A helical minibinder against a Flavobacteriaceae general stress protein

The starting design was a minibinder of 64 residues that rested its first and third helices on a general stress protein from Flavobacteriaceae. All structures and binding changes were predicted computationally, and none was confirmed by measurement.

Target sequence: MGLFDSFLHNETPKWPGFSLESMAQLEELIESSFSIPQLVFKHSTRCSISRYVLNDFISGYSFSAPDFGAWYLDLLNFRSISNAVAERLEVTHQSPQLLVIKNGKVVAHGSHEQINSLALSSFLN

Starting binder: RRAAREAYNIFMKVYRRVEREGMSAKDAKKLMEKALKDAKKKYSDMTYRIARRMLEQYLQQLEQ

Folding the sequences together gives this model.
């Protein structure tokens, strides 16, 4: 693998947490939010523009295990989970969208370019 | 609320010890496995799942 492969293939950075793929996980993260704030990043792999937003988010993410729980929601493959998120947390769906969840409620959200403007450190416990 | 608090306490006990002692990922994993085995006996399934999630994320960080 050459130097140009690394630059030309801006490979998908590894998500710094877990994938949200089930209702049981949604219940888990909502409960967890009473101790550690939870982040849900909603993203569609069908949209190339949202990929840049995702990559920017991952590359700028500087938090560790006790700071946030971080969840990636694949909107293409997990539409029913996305619907449940919108219903349970009473938030209008957008794509891409970042949700900050504390004490079982969305306390902040951003969509599109606004995602990377959220001051995540202000939501730490 | 109870499950979140219990899981946080389980996680933080392990986290503090691993950090204080500068444990390797290998030794930290053994400590985590013991903590989770004990937690499965003492706590609800929700508490266990949340604690396991927190410890798993921490182990991933240690292994990087």

Binder R1, A3, A4 and Y8 lay along the target stretch from E31 to I36, while binder F11 and Y15 reached target P66. On helix 3, M46, I50 and R53 covered the target helix bearing E27, E28, E31 and S32, with R53 forming a salt bridge to E28. The rest of helix 3 met target I36 and the loops around F18 and A65. Each mutant was made from the best design so far, termed the reference, and compared with it.

The main finding for F11→I/Q61→Y was that predicted binding stayed about the same. The smaller I11 gave up target A65 and P66, and Y61 lost the hydrogen bond to the target A65 backbone. New contacts from binder M54 and Q57 may have compensated. The reference was unchanged.

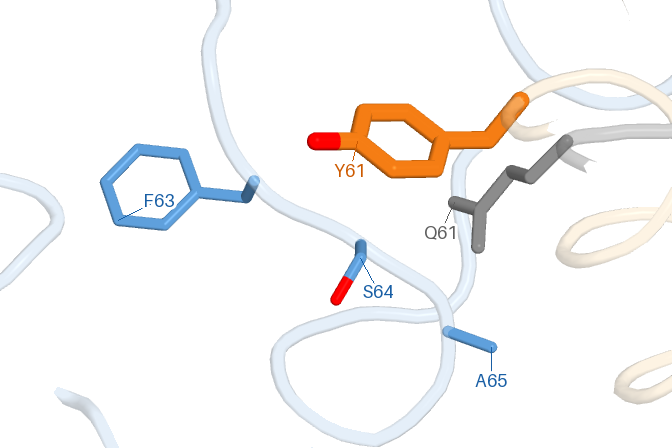
Binder Q61→Y beside target F63, S64 and A65, with the old side chain in gray, the new one in orange and target residues in blue. Dashes in these pictures mark polar contacts in a single prediction; the text counts only contacts that most of the models share.

Per the model, R1→N/Y15→F/I50→R probably lowered affinity greatly. No reliable binding arrangement emerged. I50 had fitted against target E31 and S32, where a long, charged arginine may be hard to accommodate, but no mutation was isolated.

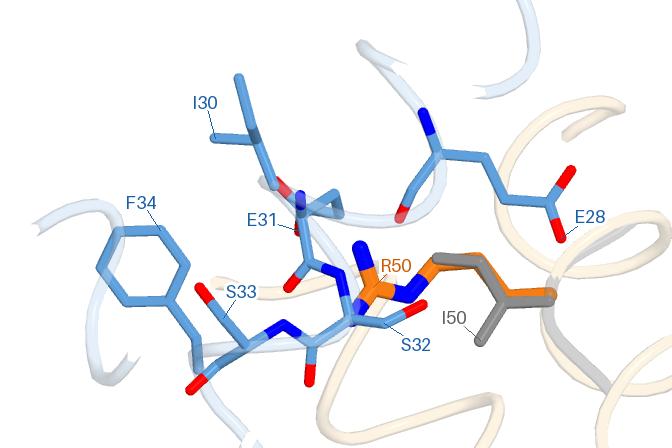
Binder I50→R, superimposed on the earlier design's pose, near target E28, E31 and S32.

For M46→Q, the prediction was sharply reduced binding. Methionine had lain across target E27, E28 and E31, whereas glutamine only grazed E31, and a new salt bridge from binder R1 to E31 did not make up for it. These glutamates apparently offered their carbon stems as a surface for a nonpolar partner.

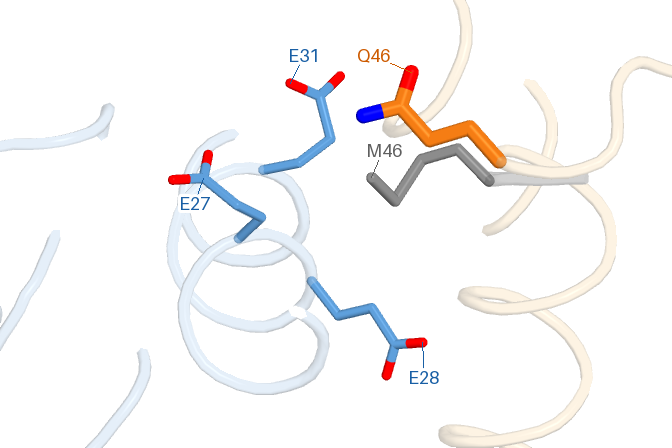
Binder M46→Q with target E27, E28 and E31.

E56→Y/Q57→K merited attention because it was predicted to impair binding severely. Both original residues had touched target F18, and Q57 also met target A65. The mutant could not be placed with confidence, and the two mutations could not be separated here.

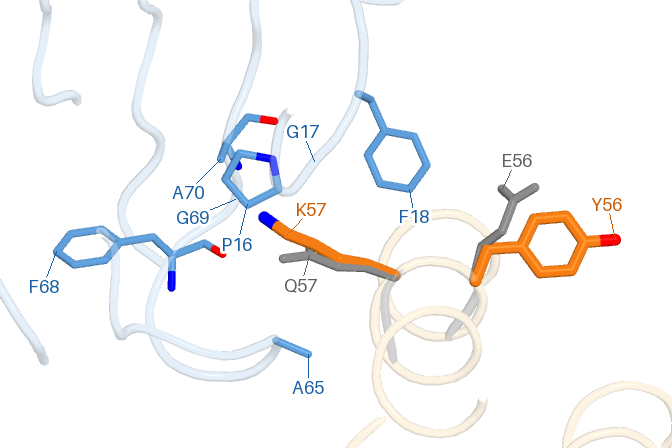
Binder E56→Y/Q57→K, overlaid on the earlier design's pose, near target G17, F18 and A65.

A4→V was expected to leave the binder holding the target far less tightly. The complex had no dependable geometry. Alanine had nestled against target E31 and F34, with backbone hydrogen bonds to E31 and S35, so a branched valine probably crowded this close approach.

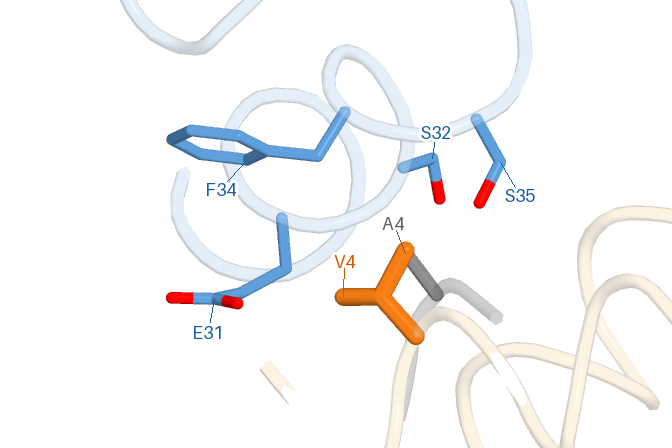
Binder A4→V among target E31, S32, F34 and S35.

The central result for E56→L was a stronger predicted interaction. Glutamate had touched only target F18, while leucine gathered target F4, F7 and F18, and binder K29, M32 and L36 also met F4. Replacing a charge with a nonpolar side chain plausibly suited these aromatic rings. This mutant became the reference.

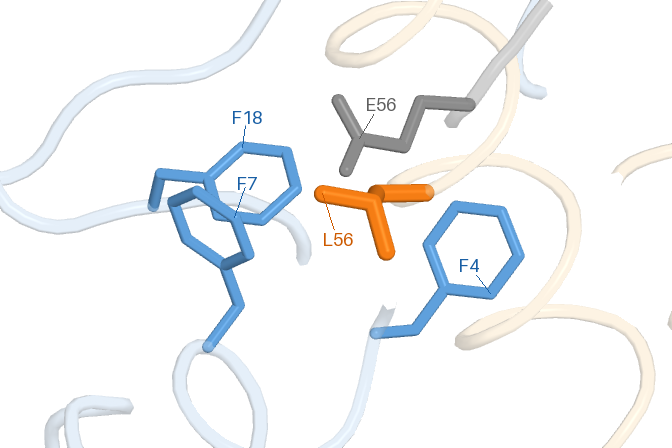
Binder E56→L with target F4, F7 and F18.

According to the model, Q57→K alone probably caused a large drop in affinity. No convincing pose remained. In the reference, Q57 hydrogen-bonded to the backbone of target F68 and A70. An amide can both donate and accept such bonds, whereas lysine only donates and brings a charge, which may also explain the earlier double mutant.

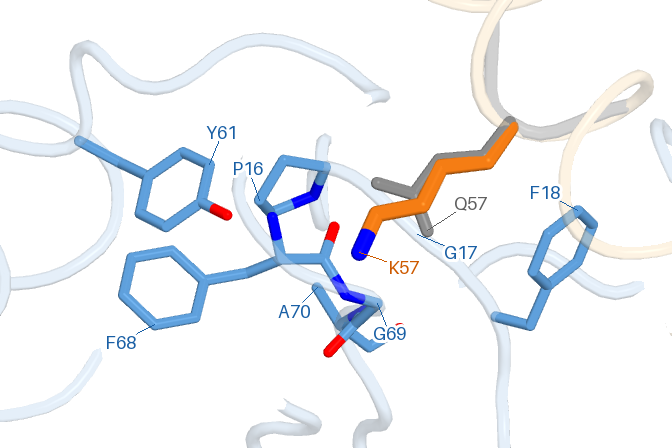
Binder Q57→K, laid over the earlier design's pose, near target F18, F68 and A70.

When Y8→E was examined, the prediction was reduced binding. Glutamate hydrogen-bonded to target S35 but lost the tyrosine's contact with target I36, and both backbone hydrogen bonds of binder A4 disappeared. A short acidic side chain seemed a poor cover for I36.

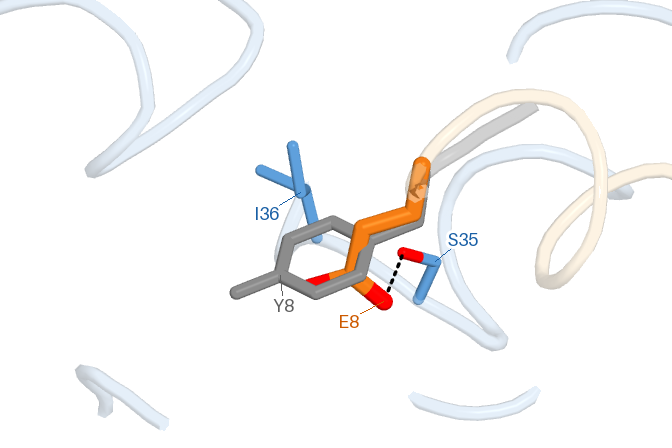
Binder Y8→E beside target S35 and I36.

Y15→I was informative because it was predicted to impair binding. Tyrosine had rested on target P66, a common pairing of an aromatic ring with proline. Isoleucine made no lasting contact, probably for lack of reach.

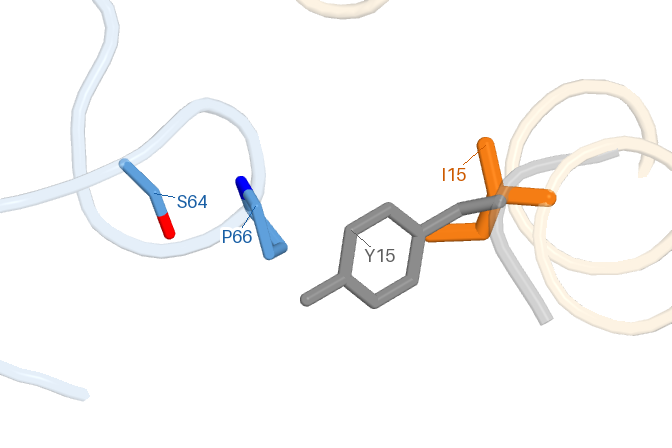
Binder Y15→I near target S64 and P66.

In the prediction, R49→H/L56→D left the binder attached much less tightly. Position 49 only brushed target E28 in either form. Aspartate lost target F4 and F7 and scarcely reached F18, and helix 2 lost F4 as well. The short, charged D56 was the likelier cause, though it was not tested alone.

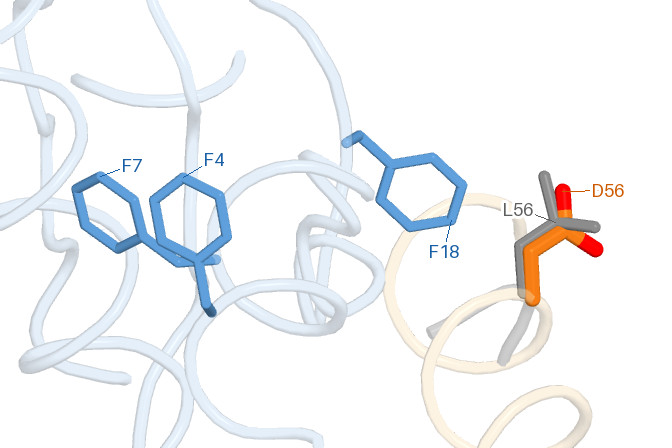
Binder L56→D with target F4, F7 and F18.

The key observation for K29→V/L36→F/Q60→D was a weaker predicted interaction. Neither V29 nor F36 stayed on the target, and binder M32 and L56 also lost target F4. Position 60 traded a glancing contact with target G17 for one with K14. Loss of the packing around F4 may have mattered, but the mutations were not separated.

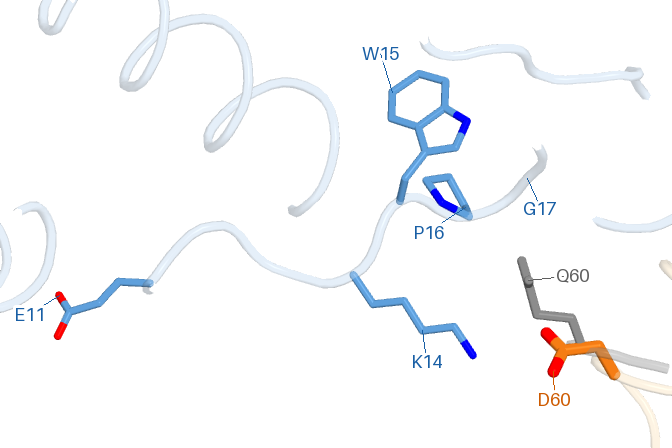
Binder Q60→D near target K14, P16 and G17.

By the model's estimate, Q57→I probably lowered affinity. Isoleucine still lay against target F18 and gained A65, but could not hydrogen-bond to the target backbone at F68 and A70. Together with the lysine result, this suggested a specific need for the amide.

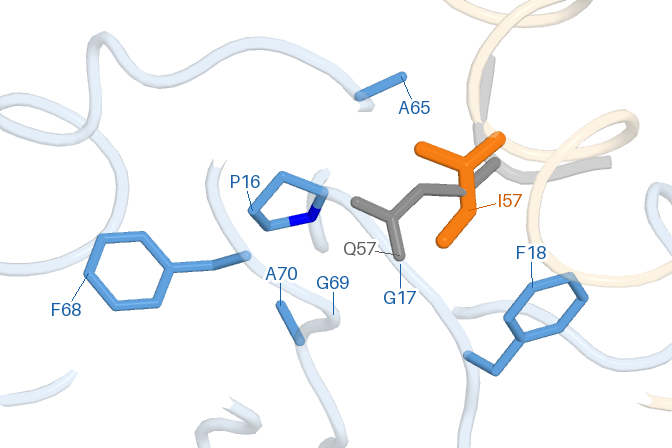
Binder Q57→I with target F18, A65, F68 and A70.

For R1→H/A35→S, the computed outcome was enhanced binding. R1 had contacted only target F34 in the reference, whereas histidine kept F34 and both touched and hydrogen-bonded to target E31. Binder position 35 stayed off the interface, making H1 the more plausible, though unproven, contributor. Both mutations were carried forward.

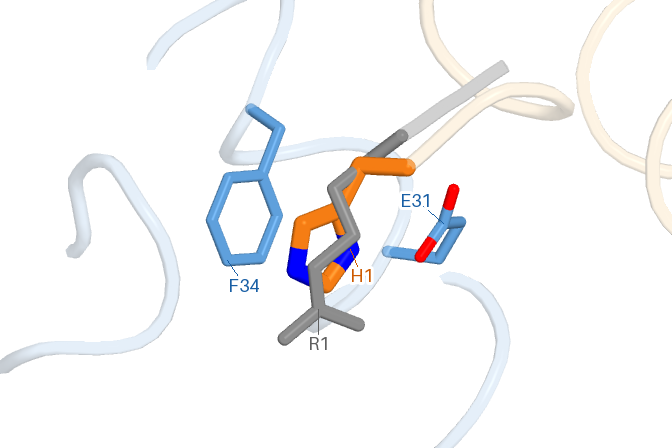
Binder R1→H beside target E31 and F34.

R53→H/Q61→R deserved notice because it was predicted to impair binding greatly. Histidine kept target F18 and W71 but lost the salt bridge to E28. R61 left target S64 and A65 and hydrogen-bonded to the F63 backbone instead. Since the earlier Y61 mutant had tolerated losing the A65 bond, the salt bridge was the stronger suspect.

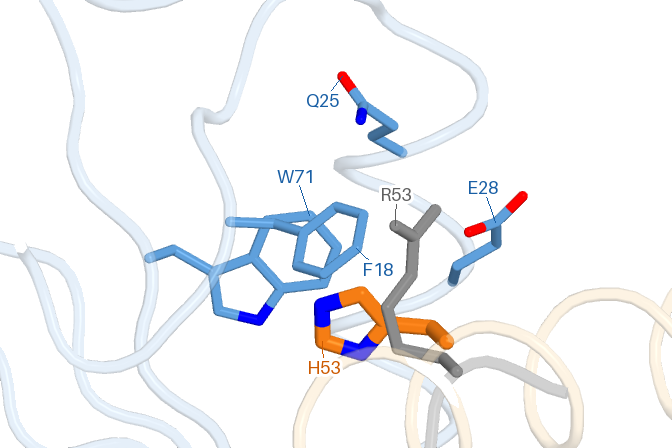
Binder R53→H with target F18, Q25, E28 and W71.

Y8→K probably left the binder holding the target about as tightly, as modelled. Unlike glutamate, lysine kept both target S35 and I36, and it added a hydrogen bond to the S35 backbone. Its long carbon chain apparently stood in for the ring. The reference retained Y8.

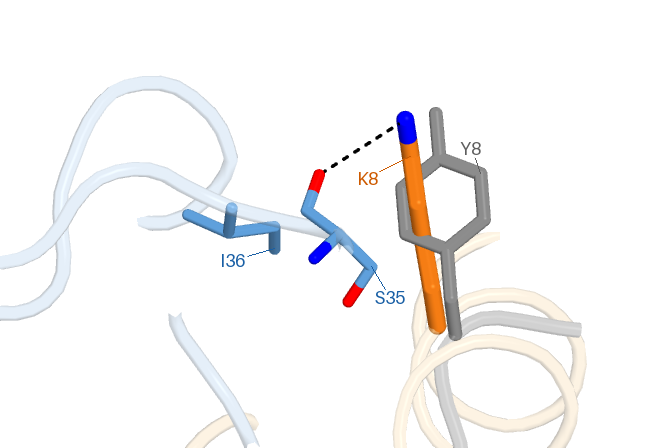
Binder Y8→K beside target S35 and I36.

The main point about L55→M/Q60→M/Q61→E was that it strengthened the predicted interaction. M60 settled onto target G17 and F18, which glutamine had only skimmed. E61 preserved the contacts with target S64 and A65, including the backbone hydrogen bond, and M55 stayed off the target. Nonpolar cover of F18 was a reasonable explanation, although no mutation was isolated. All three entered the reference.

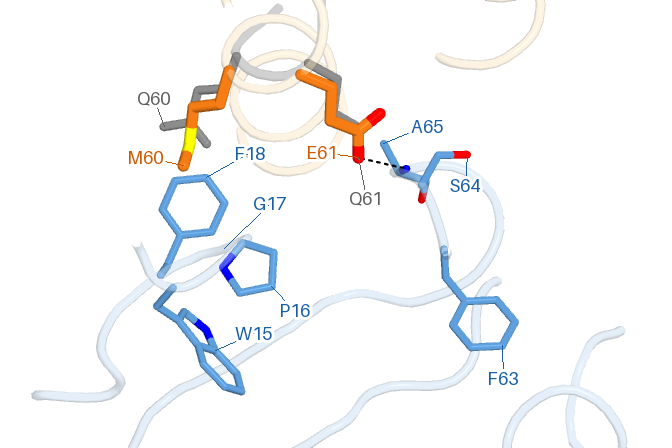
Binder Q60→M/Q61→E near target G17, F18, S64 and A65.

Per the model, A4→P probably did little to affinity. Proline kept target E31 and F34 and the backbone bond to S35, but lost the bond to E31. Its compact ring, often tolerated at the start of a helix, seemingly fitted where valine's branches did not. A4 was retained.

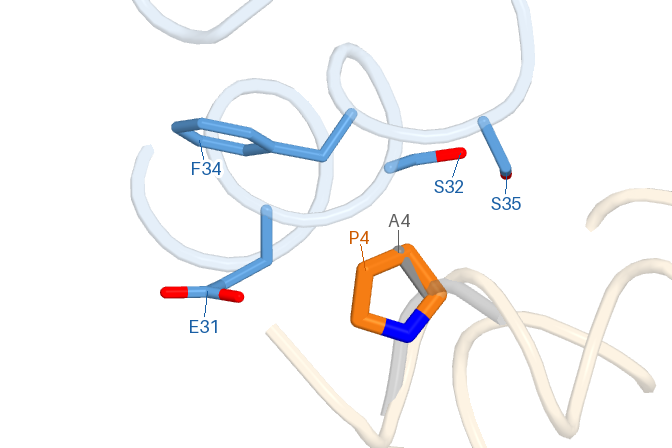
Binder A4→P among target E31, S32, F34 and S35.

For M60→I, the prediction was essentially unchanged binding. Isoleucine kept target F18 but lost G17, while binder Q57 exchanged its backbone partner at target F68 for P16. Either nonpolar residue appeared adequate against F18, and M60 stayed.

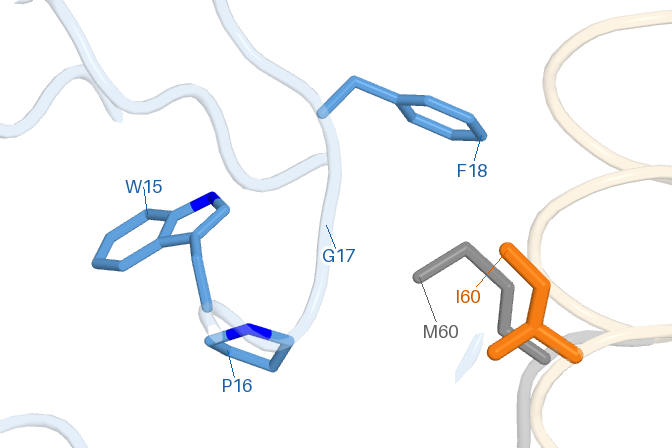
Binder M60→I with target P16, G17 and F18.

Y8→K/L56→E/E63→Q was instructive because it was not predicted to move binding appreciably. K8 again covered target S35 and I36, and position 63 remained off the target. In this reference L56 touched only target F18, as did the restored glutamate. Leucine's earlier advantage may therefore have depended on target F4 and F7, which it no longer engaged. The reference stood.

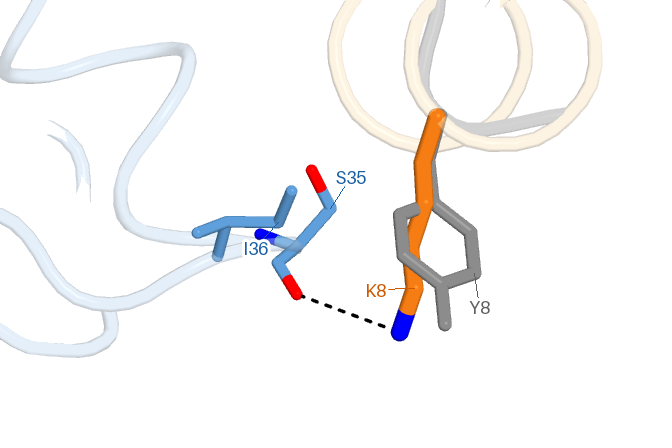
Binder Y8→K, from the triple mutant, beside target S35 and I36.

The best design overall carried R1→H/A35→S/L55→M/E56→L/Q60→M/Q61→E. It had a confidently modelled interface and was predicted to bind far better than the starting design.

Final binder: HRAAREAYNIFMKVYRRVEREGMSAKDAKKLMEKSLKDAKKKYSDMTYRIARRMMLQYLMELEQ

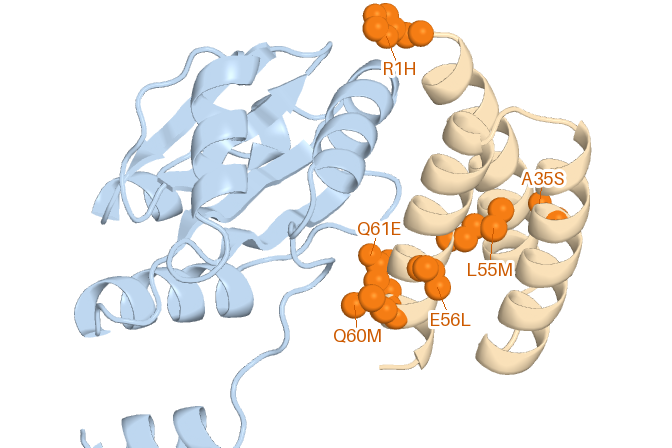
The final complex, with the target in pale blue, the binder in pale orange and side chains that differ from the start as orange spheres.

On helix 3 of the binder, the predictions favored methionine at 46 across the target's glutamate stems and glutamine at 57 for bonding to the target backbone. With less certainty, they favored isoleucine at 50, arginine at 53 opposite target E28, and glutamate or glutamine at 61 against target A65. Around target F18 they favored methionine or isoleucine at 60 and leucine at 56, although glutamate at 56 was tolerated in a later mutant.

At the binder's N-terminal end, they favored histidine at 1, alanine or proline at 4, tyrosine or lysine at 8 to reach target I36, and tyrosine at 15 on target P66. They argued against valine at 4, glutamate at 8, isoleucine at 15, glutamine at 46, lysine or isoleucine at 57, and probably aspartate at 56.